Mutating an antibody Fv against a bacterial zinc ribbon protein

The binder covered a mixed surface on a bacterial putative zinc ribbon domain-containing protein: a charged N-terminal stretch, loops rich in proline and glycine, and a helix presenting methionine and tryptophan near a glutamate. All structures and binding outcomes here were computed, not measured.

Target: MEERKFCQCCGMPLDKPADAGTEANGSPSADYCRYCYQKGAFTAPDATMDDIIAFNLKFNAENGHPFGPQEEAEKMMRSWFPTLKRWQKA

Starting Fv: VH: EVQLVESGGGLVQPGGSLRLSCAASGFTISNYDIHWVRQAPGKGLEWVAGIDASDGSTYYADSVKGRFTISADTSKNTAYLQMNSLRAEDTAVYYCARFGRYMPFTFDYWGQGTLVTVSS VL: DIQMTQSPSSLSASVGDRVTITCRASQFVLSIALAWYQQKPGKAPKLLIYGASFLRSGVPSRFSGSGSGTDFTLTISSLQPEDFATYYCQQTYSYSLTFGQGTKVEIK

Folding the sequences together gives this model.
């Protein structure tokens, strides 16, 4: 019944409580994963969308391609990530 | 290269049990979710269960919850489906499939299936 | 659960025809969680389209996908004899991960 939520910075699914990042008061973030967001702030506050995509592709290549082939993963991220809250234009 | 091979299907009476195996090669199952999808003869596809092999998190369809248990043994690169209290409506070909934990969010590789027949 | 309803349930077409299969979700589905599969008789399903519109590597370019929200479409631009199969849409946006009922495509 519950719709799946995704990190609005890096696209990581937020399927488990431990996946959520933390707000300044320690409560779980509704929008961001634990890798992107801690204590109410982005862990990489100066990163661009391209930086996050490059990091994800490097992780993918180094860890047995959990996101699938590099080219497929990149196409999906470049189409999808502009719609994420962190990367949306106002 | 990427391959999933199901085994353990067969004929069983209602109320009986079977354990299916899904042996993976060409990838490490701890990097993916492994799911079971079934197809009754002449019918469509039905999702059954899934497991994140890295931490043991499991997901079940309501139709099998409490009767089926999905598990994984990462040292054998194999997932399992323990099916208890089997019913006639559980008759189907059971496929295991690899699910992209992140971006693809889809079943990108499937095994060839194993037949389970539940009949008196 | 999100119900996925495909249309038509079956069709028959000639080689070279343009074929369109639709998939309607009972609730909103984020496009990145919508997939299309091809299944030939006696075989396992094969992924064709992921993220509603991205072609799986090795899948012929005559296949394409589109749509968002509740309405999604698989198109075969020029039907070939090897495209005889049943096609399924699937959403992975909400558990249970539901499939459409399938569309059987027959070649005249």

Numbering is sequential along each chain, not by an antibody scheme. Binder residues are marked VH or VL, and unmarked residues belong to the target.

At the start, VH CDR3 lay across a hydrophobic patch that included Phe67, Met76 and Trp80, while VL CDR3 ran alongside Glu3 and Arg4. Salt bridges joined VH Asp52 and VH Asp55 to Lys16, and VL Arg56 to Glu72. Each round mutated the parent sequence, meaning the best design so far.

Round 1. Where VL Ser94Arg was made, predicted affinity dropped sharply. The CDR3 serine had only grazed Met1 through Arg4, and the mutant could not be placed reliably on the target. Arginine may have been too bulky, or too positive, so near Arg4. It was dropped.

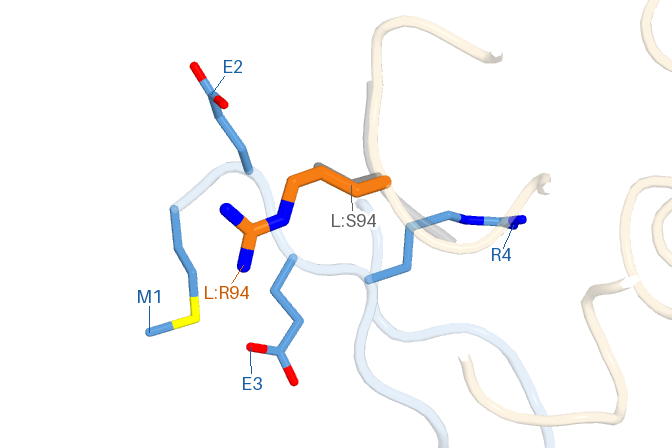
VL Ser94Arg beside Met1 through Arg4, with the old side chain gray, the new one orange and target residues blue. Here and below, any dashes link polar atoms that lie close in one sampled model; the text follows the consensus of the predictions, so the two can differ.

Round 2. The modelled interaction between the target and the VH Tyr102Met variant suffered badly. The tyrosine had rested against Met12, Pro13 and Phe67, whereas methionine gave no dependable binding mode. A flexible chain probably could not replace a flat ring against proline and phenylalanine. Tyrosine stayed.

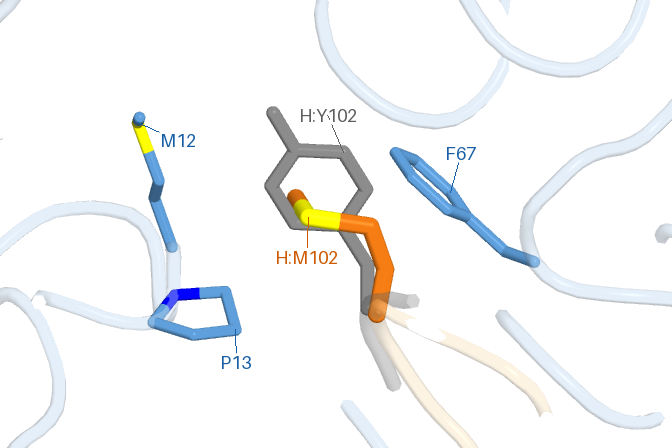
VH Tyr102Met with Met12, Pro13 and Phe67.

Round 3. When VH Asp55Val + VH Arg101Ser was applied, contact with the target was predicted to weaken greatly, and no convincing complex emerged. Valine removed a CDR2 charge that had paired with Lys16, while the CDR3 arginine had only brushed Pro13. The salt bridge seemed the likelier loss, but neither mutation was tested alone. Both were discarded.

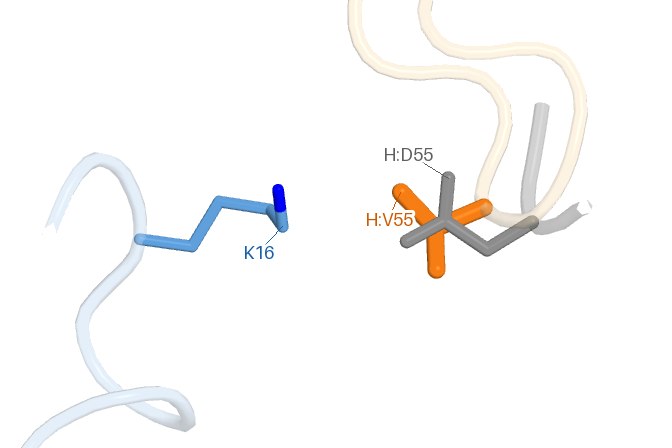
VH Asp55Val with Lys16.

Round 4. With VL Leu30His introduced, computed affinity fell steeply. The CDR1 leucine had leaned on Phe6, and the mutant's position on the target was uncertain. The rigid imidazole may have fitted poorly there, though no reliable contacts were available to show it. The parent sequence stood.

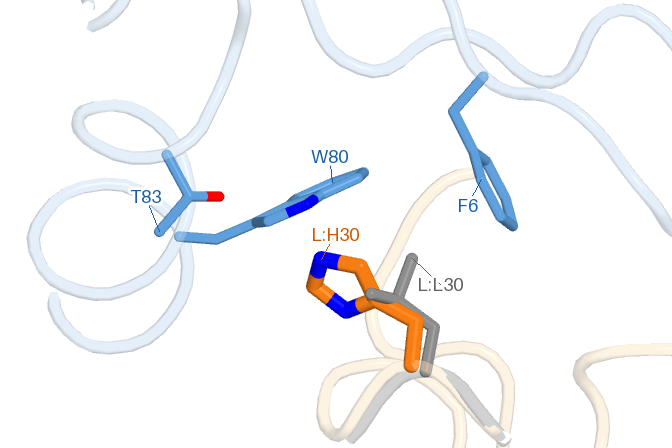
VL Leu30His with Phe6, Trp80 and Thr83.

Round 5. With VH Gly100Leu + VL Tyr95Arg in place, predicted binding rose. The leucine came lightly against Pro66, Phe67 and Gly68, where glycine had made no lasting contact. The tyrosine had lain against Arg4; arginine instead lay against Asp15, hydrogen bonded to its backbone, and made a main-chain bond with Glu2. VH Pro104 also gained Met76. A cation plausibly suited these acidic neighbours, but either mutation could have supplied the gain. Both were carried forward.

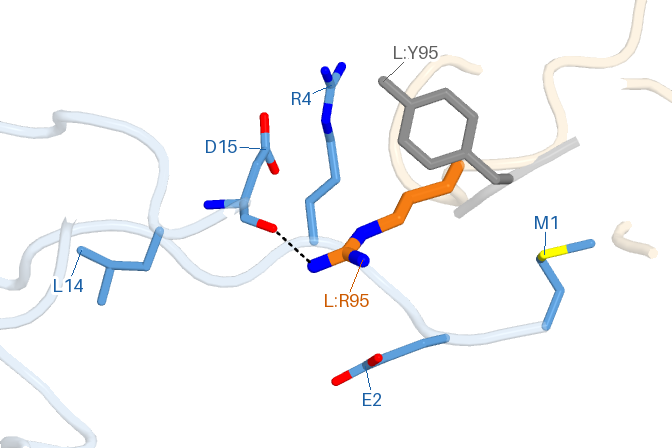
VL Tyr95Arg with Glu2, Arg4 and Asp15.

Round 6. The VH Ser57Ala + VL Ser96Ala variant was expected to bind about as well as the parent sequence. VH residue 57 still skimmed Lys16 and VL residue 96 still rested on Met1, suggesting that neither hydroxyl mattered much. New hydrogen bonds from VH CDR1 to Asn63 and His65 brought no evident benefit, and the pair was not kept.

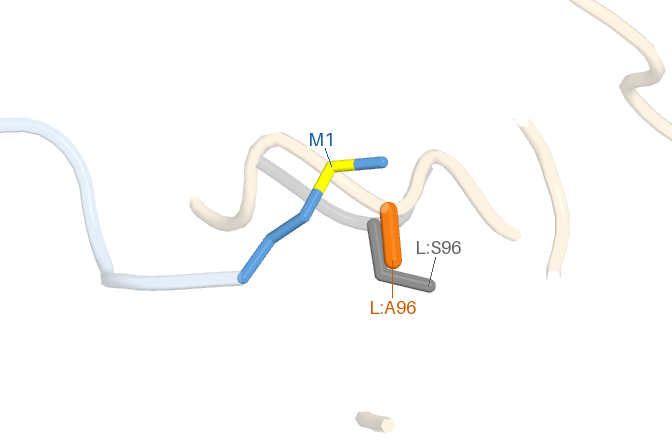
VL Ser96Ala with Met1.

Round 7. Where VH Met103Ala was made, predicted affinity climbed. Methionine had touched Phe67, Met76 and Met77, while alanine sat against Met76 and Trp80. The neighbours rearranged: VH Asn31 gained Gly64, VH Leu100 gained Gly68 and VH Tyr102 gained Phe59, although some packing on Phe6, Pro66 and Trp80 was lost. The smaller side chain perhaps let CDR3 settle better against the helix. This became the parent sequence.

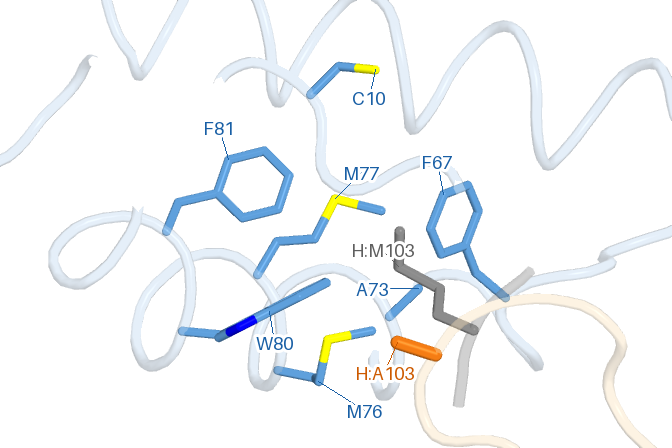
VH Met103Ala with Phe67, Met76, Met77 and Trp80.

Round 8. The computed interaction with the VH Arg101Met + VL Thr92Pro variant suffered heavily. Methionine, like arginine, scarcely met Pro13 and Pro66. Proline lost the backbone hydrogen bond that threonine had made to Arg4, and VH Tyr102 lost its main-chain bond to Pro66. Proline may have distorted VL CDR3, though the VH mutation could not be cleared. Neither was retained.

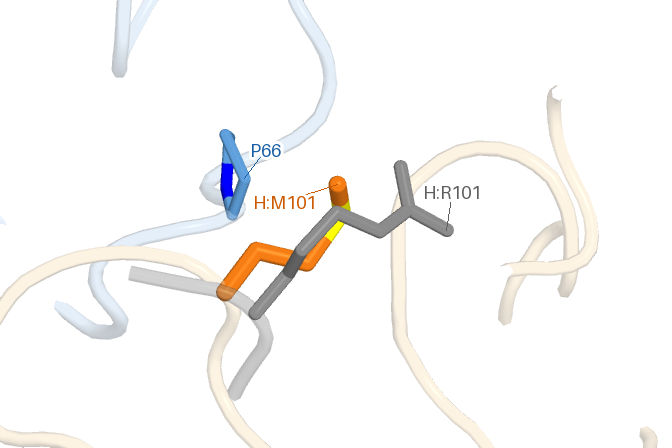
VH Arg101Met with Pro66.

Round 9. When VH Ala103Trp + VL Ile32Met was applied, binding was expected to weaken severely. Both original residues had nestled against Met76 and Trp80, and the mutant found no trustworthy docking position. Tryptophan probably crowded the helix, although losing the branched isoleucine may also have hurt. The parent sequence was unchanged.

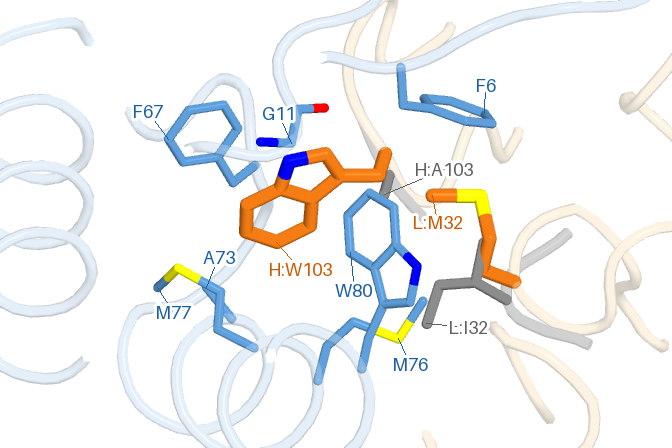
VH Ala103Trp + VL Ile32Met with Phe6, Phe67, Met76 and Trp80.

Round 10. With VH Leu100Ser + VL Tyr93Trp introduced, modelled affinity fell a long way. Serine gave up leucine's contact with Gly68, and the bond from VH Tyr102 to Pro66 disappeared. Tryptophan kept tyrosine's contacts with Glu3 and the Arg4 backbone, and added packing on Arg4 and Phe6. That pattern suggested, without proving, that the damage lay in VH CDR3. Both were dropped.

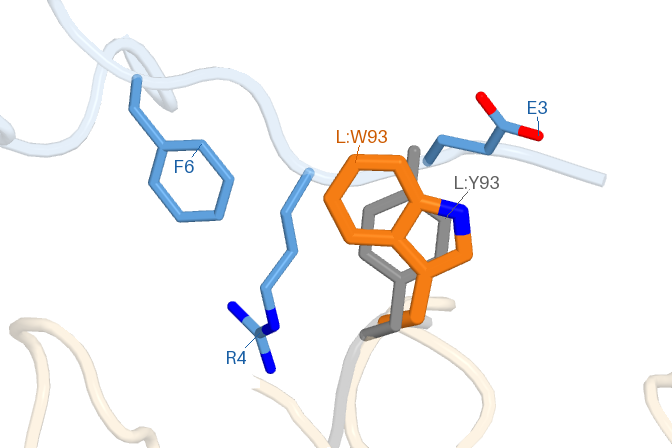
VL Tyr93Trp with Glu3, Arg4 and Phe6.

Round 11. With VH Tyr32His + VL Leu30Glu in place, predicted binding rose. Histidine preserved tyrosine's hydrogen bond to the Gly64 backbone, and glutamate lay on Phe6 as leucine had, presumably through its methylenes. Nearby, VL Gln27 gained a hydrogen bond to Glu3 and VL Ile32 regained Phe6, while VL Arg95 lost a salt bridge to Glu2. The two CDR1 residues' own contacts did not explain the improvement. Both entered the parent sequence.

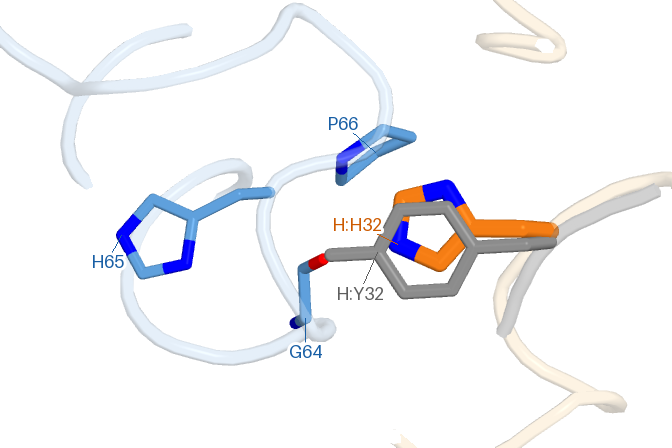
VH Tyr32His with Gly64, His65 and Pro66.

Round 12. The VH Ala103Met + VL Arg95Tyr variant, a double reversion, was predicted to bind more loosely than the parent sequence. Methionine spread beyond Met76 and Trp80 to Gly11, Phe67, Met77 and Phe81, but VH Tyr102 lost its bond to Pro66. Tyrosine lay along Glu2 through Arg4 and replaced arginine's salt bridge to Asp15 with a hydrogen bond. Broader packing apparently could not offset those losses, and the pair was set aside.

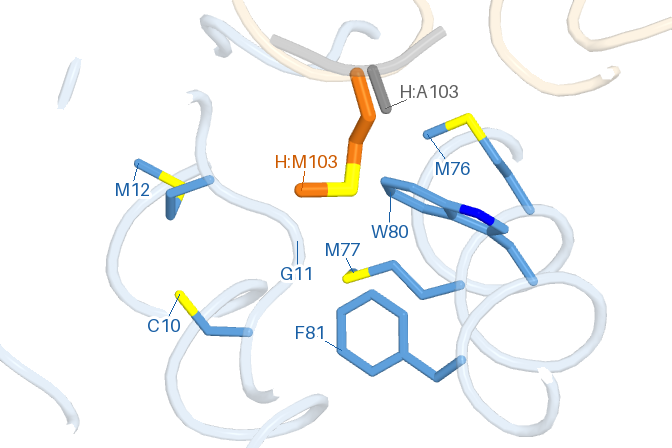
VH Ala103Met with Gly11, Met76, Met77, Trp80 and Phe81.

Round 13. Where VH Asp52Glu + VL Ile32Trp was made, computed affinity declined. Glutamate kept the Lys16 salt bridge but brought its charge close to Asp15. Tryptophan covered Phe6, Met76 and Trp80, as isoleucine had, while VH Tyr102 lost Phe59 and its bond to Pro66. Repulsion, extra bulk or both could have been responsible. Neither mutation was kept.

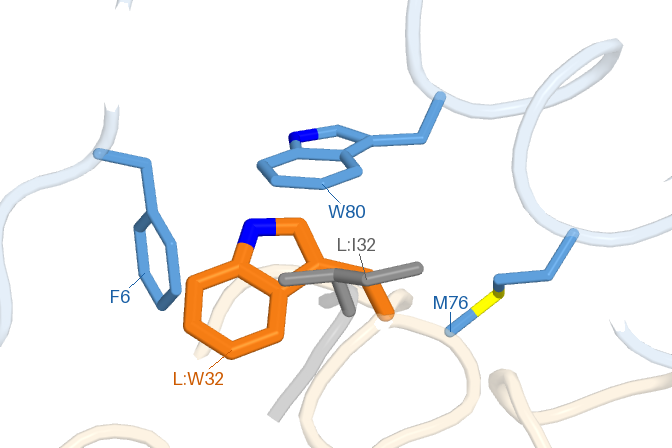
VL Ile32Trp with Phe6, Met76 and Trp80.

Round 14. The predicted interaction between the target and the VH Arg101Tyr + VL Arg56Gly variant suffered greatly. Tyrosine did more than the lightly engaged arginine, contacting Pro13 and Phe67 and making a main-chain bond with Pro66. Glycine, however, erased the VL CDR2 salt bridge to Glu72, and VH CDR3 lost packing on Arg4 and Gly68. The missing charge pair was a plausible cause, as was a shifted CDR3. The parent sequence remained.

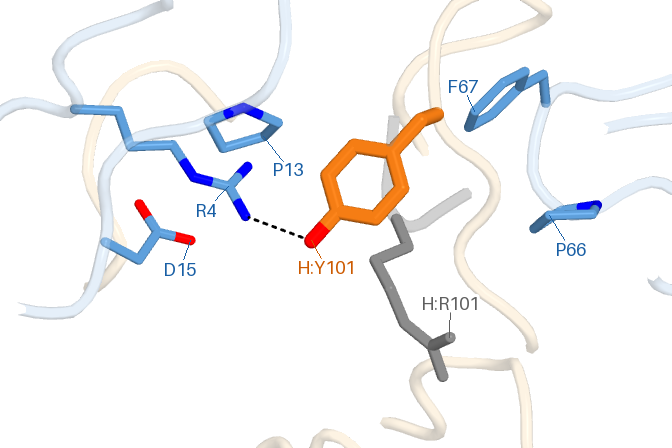
VH Arg101Tyr with Pro13, Pro66 and Phe67, the old binder laid onto the new pose.

Round 15. When VL Phe54Leu + VL Tyr93Arg was applied, binding was expected to persist about unchanged. Leucine covered Lys75, Met76 and Ser79 just as phenylalanine had, so the ring seemed dispensable. Arginine traded packing on Glu3 for a salt bridge and kept the main-chain bond to Arg4. Perhaps in compensation, VL Gln27 let go of Glu3 and VL Glu30 of Phe6. The pair was not adopted.

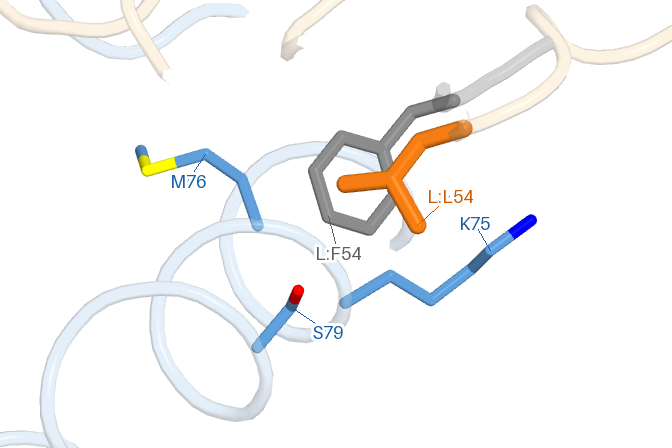
VL Phe54Leu with Lys75, Met76 and Ser79.

Round 16. With VH Asn31Ser + VL Ser57Gly introduced, modelled affinity held steady. The new serine only skirted Asn63, Gly64 and Pro66, where asparagine had pressed on Gly64. Glycine retained the hydrogen bond to Glu72, which came from the binder's backbone and needed no side chain. Neither was carried forward.

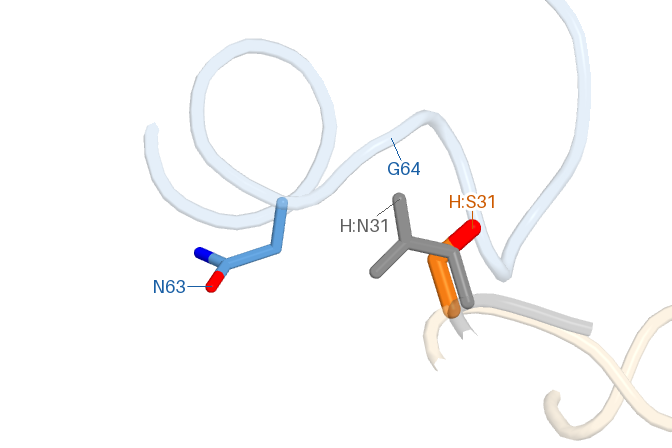
VH Asn31Ser with Asn63 and Gly64.

The best design came from round 11 and was predicted to bind far better than the start, with a confidently modelled interface. It carried VH Tyr32His + VH Gly100Leu + VH Met103Ala + VL Leu30Glu + VL Tyr95Arg.

Final Fv: VH: EVQLVESGGGLVQPGGSLRLSCAASGFTISNHDIHWVRQAPGKGLEWVAGIDASDGSTYYADSVKGRFTISADTSKNTAYLQMNSLRAEDTAVYYCARFLRYAPFTFDYWGQGTLVTVSS VL: DIQMTQSPSSLSASVGDRVTITCRASQFVESIALAWYQQKPGKAPKLLIYGASFLRSGVPSRFSGSGSGTDFTLTISSLQPEDFATYYCQQTYSRSLTFGQGTKVEIK

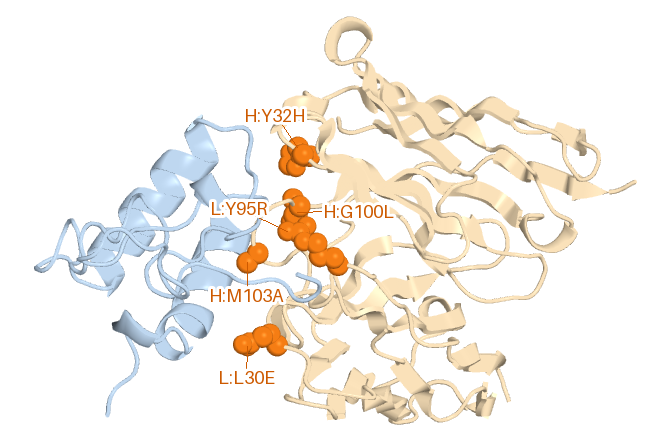
The final complex, with the target pale blue, the binder pale orange and side chains that differ from the start as orange spheres.

The predictions favored a closely fitted hydrophobic centre: an aromatic VH Tyr102 against Met12, Pro13 and Phe67, a small VH Ala103 against Met76 and Trp80, and aliphatic side chains at VH 100 and VL 32. VH Pro104 and VH Phe105 completed that patch but were never varied. Around it they favored complementary charges, with VH Asp52 and VH Asp55 facing Lys16, VL Arg56 facing Glu72 and VL Arg95 facing Asp15, supported by backbone bonds to Arg4 and Pro66. Of these side-chain preferences, only those at VH 102 and VH 103 were isolated by single mutations.

The models disfavored arginine at VL 94, histidine at VL 30 and methionine at VH 102. They also disfavored pairs that added bulk against Met76 and Trp80, put proline at VL 92, or removed a charge facing Lys16 or Glu72. A side chain that touched more of the target was no guarantee of tighter predicted binding.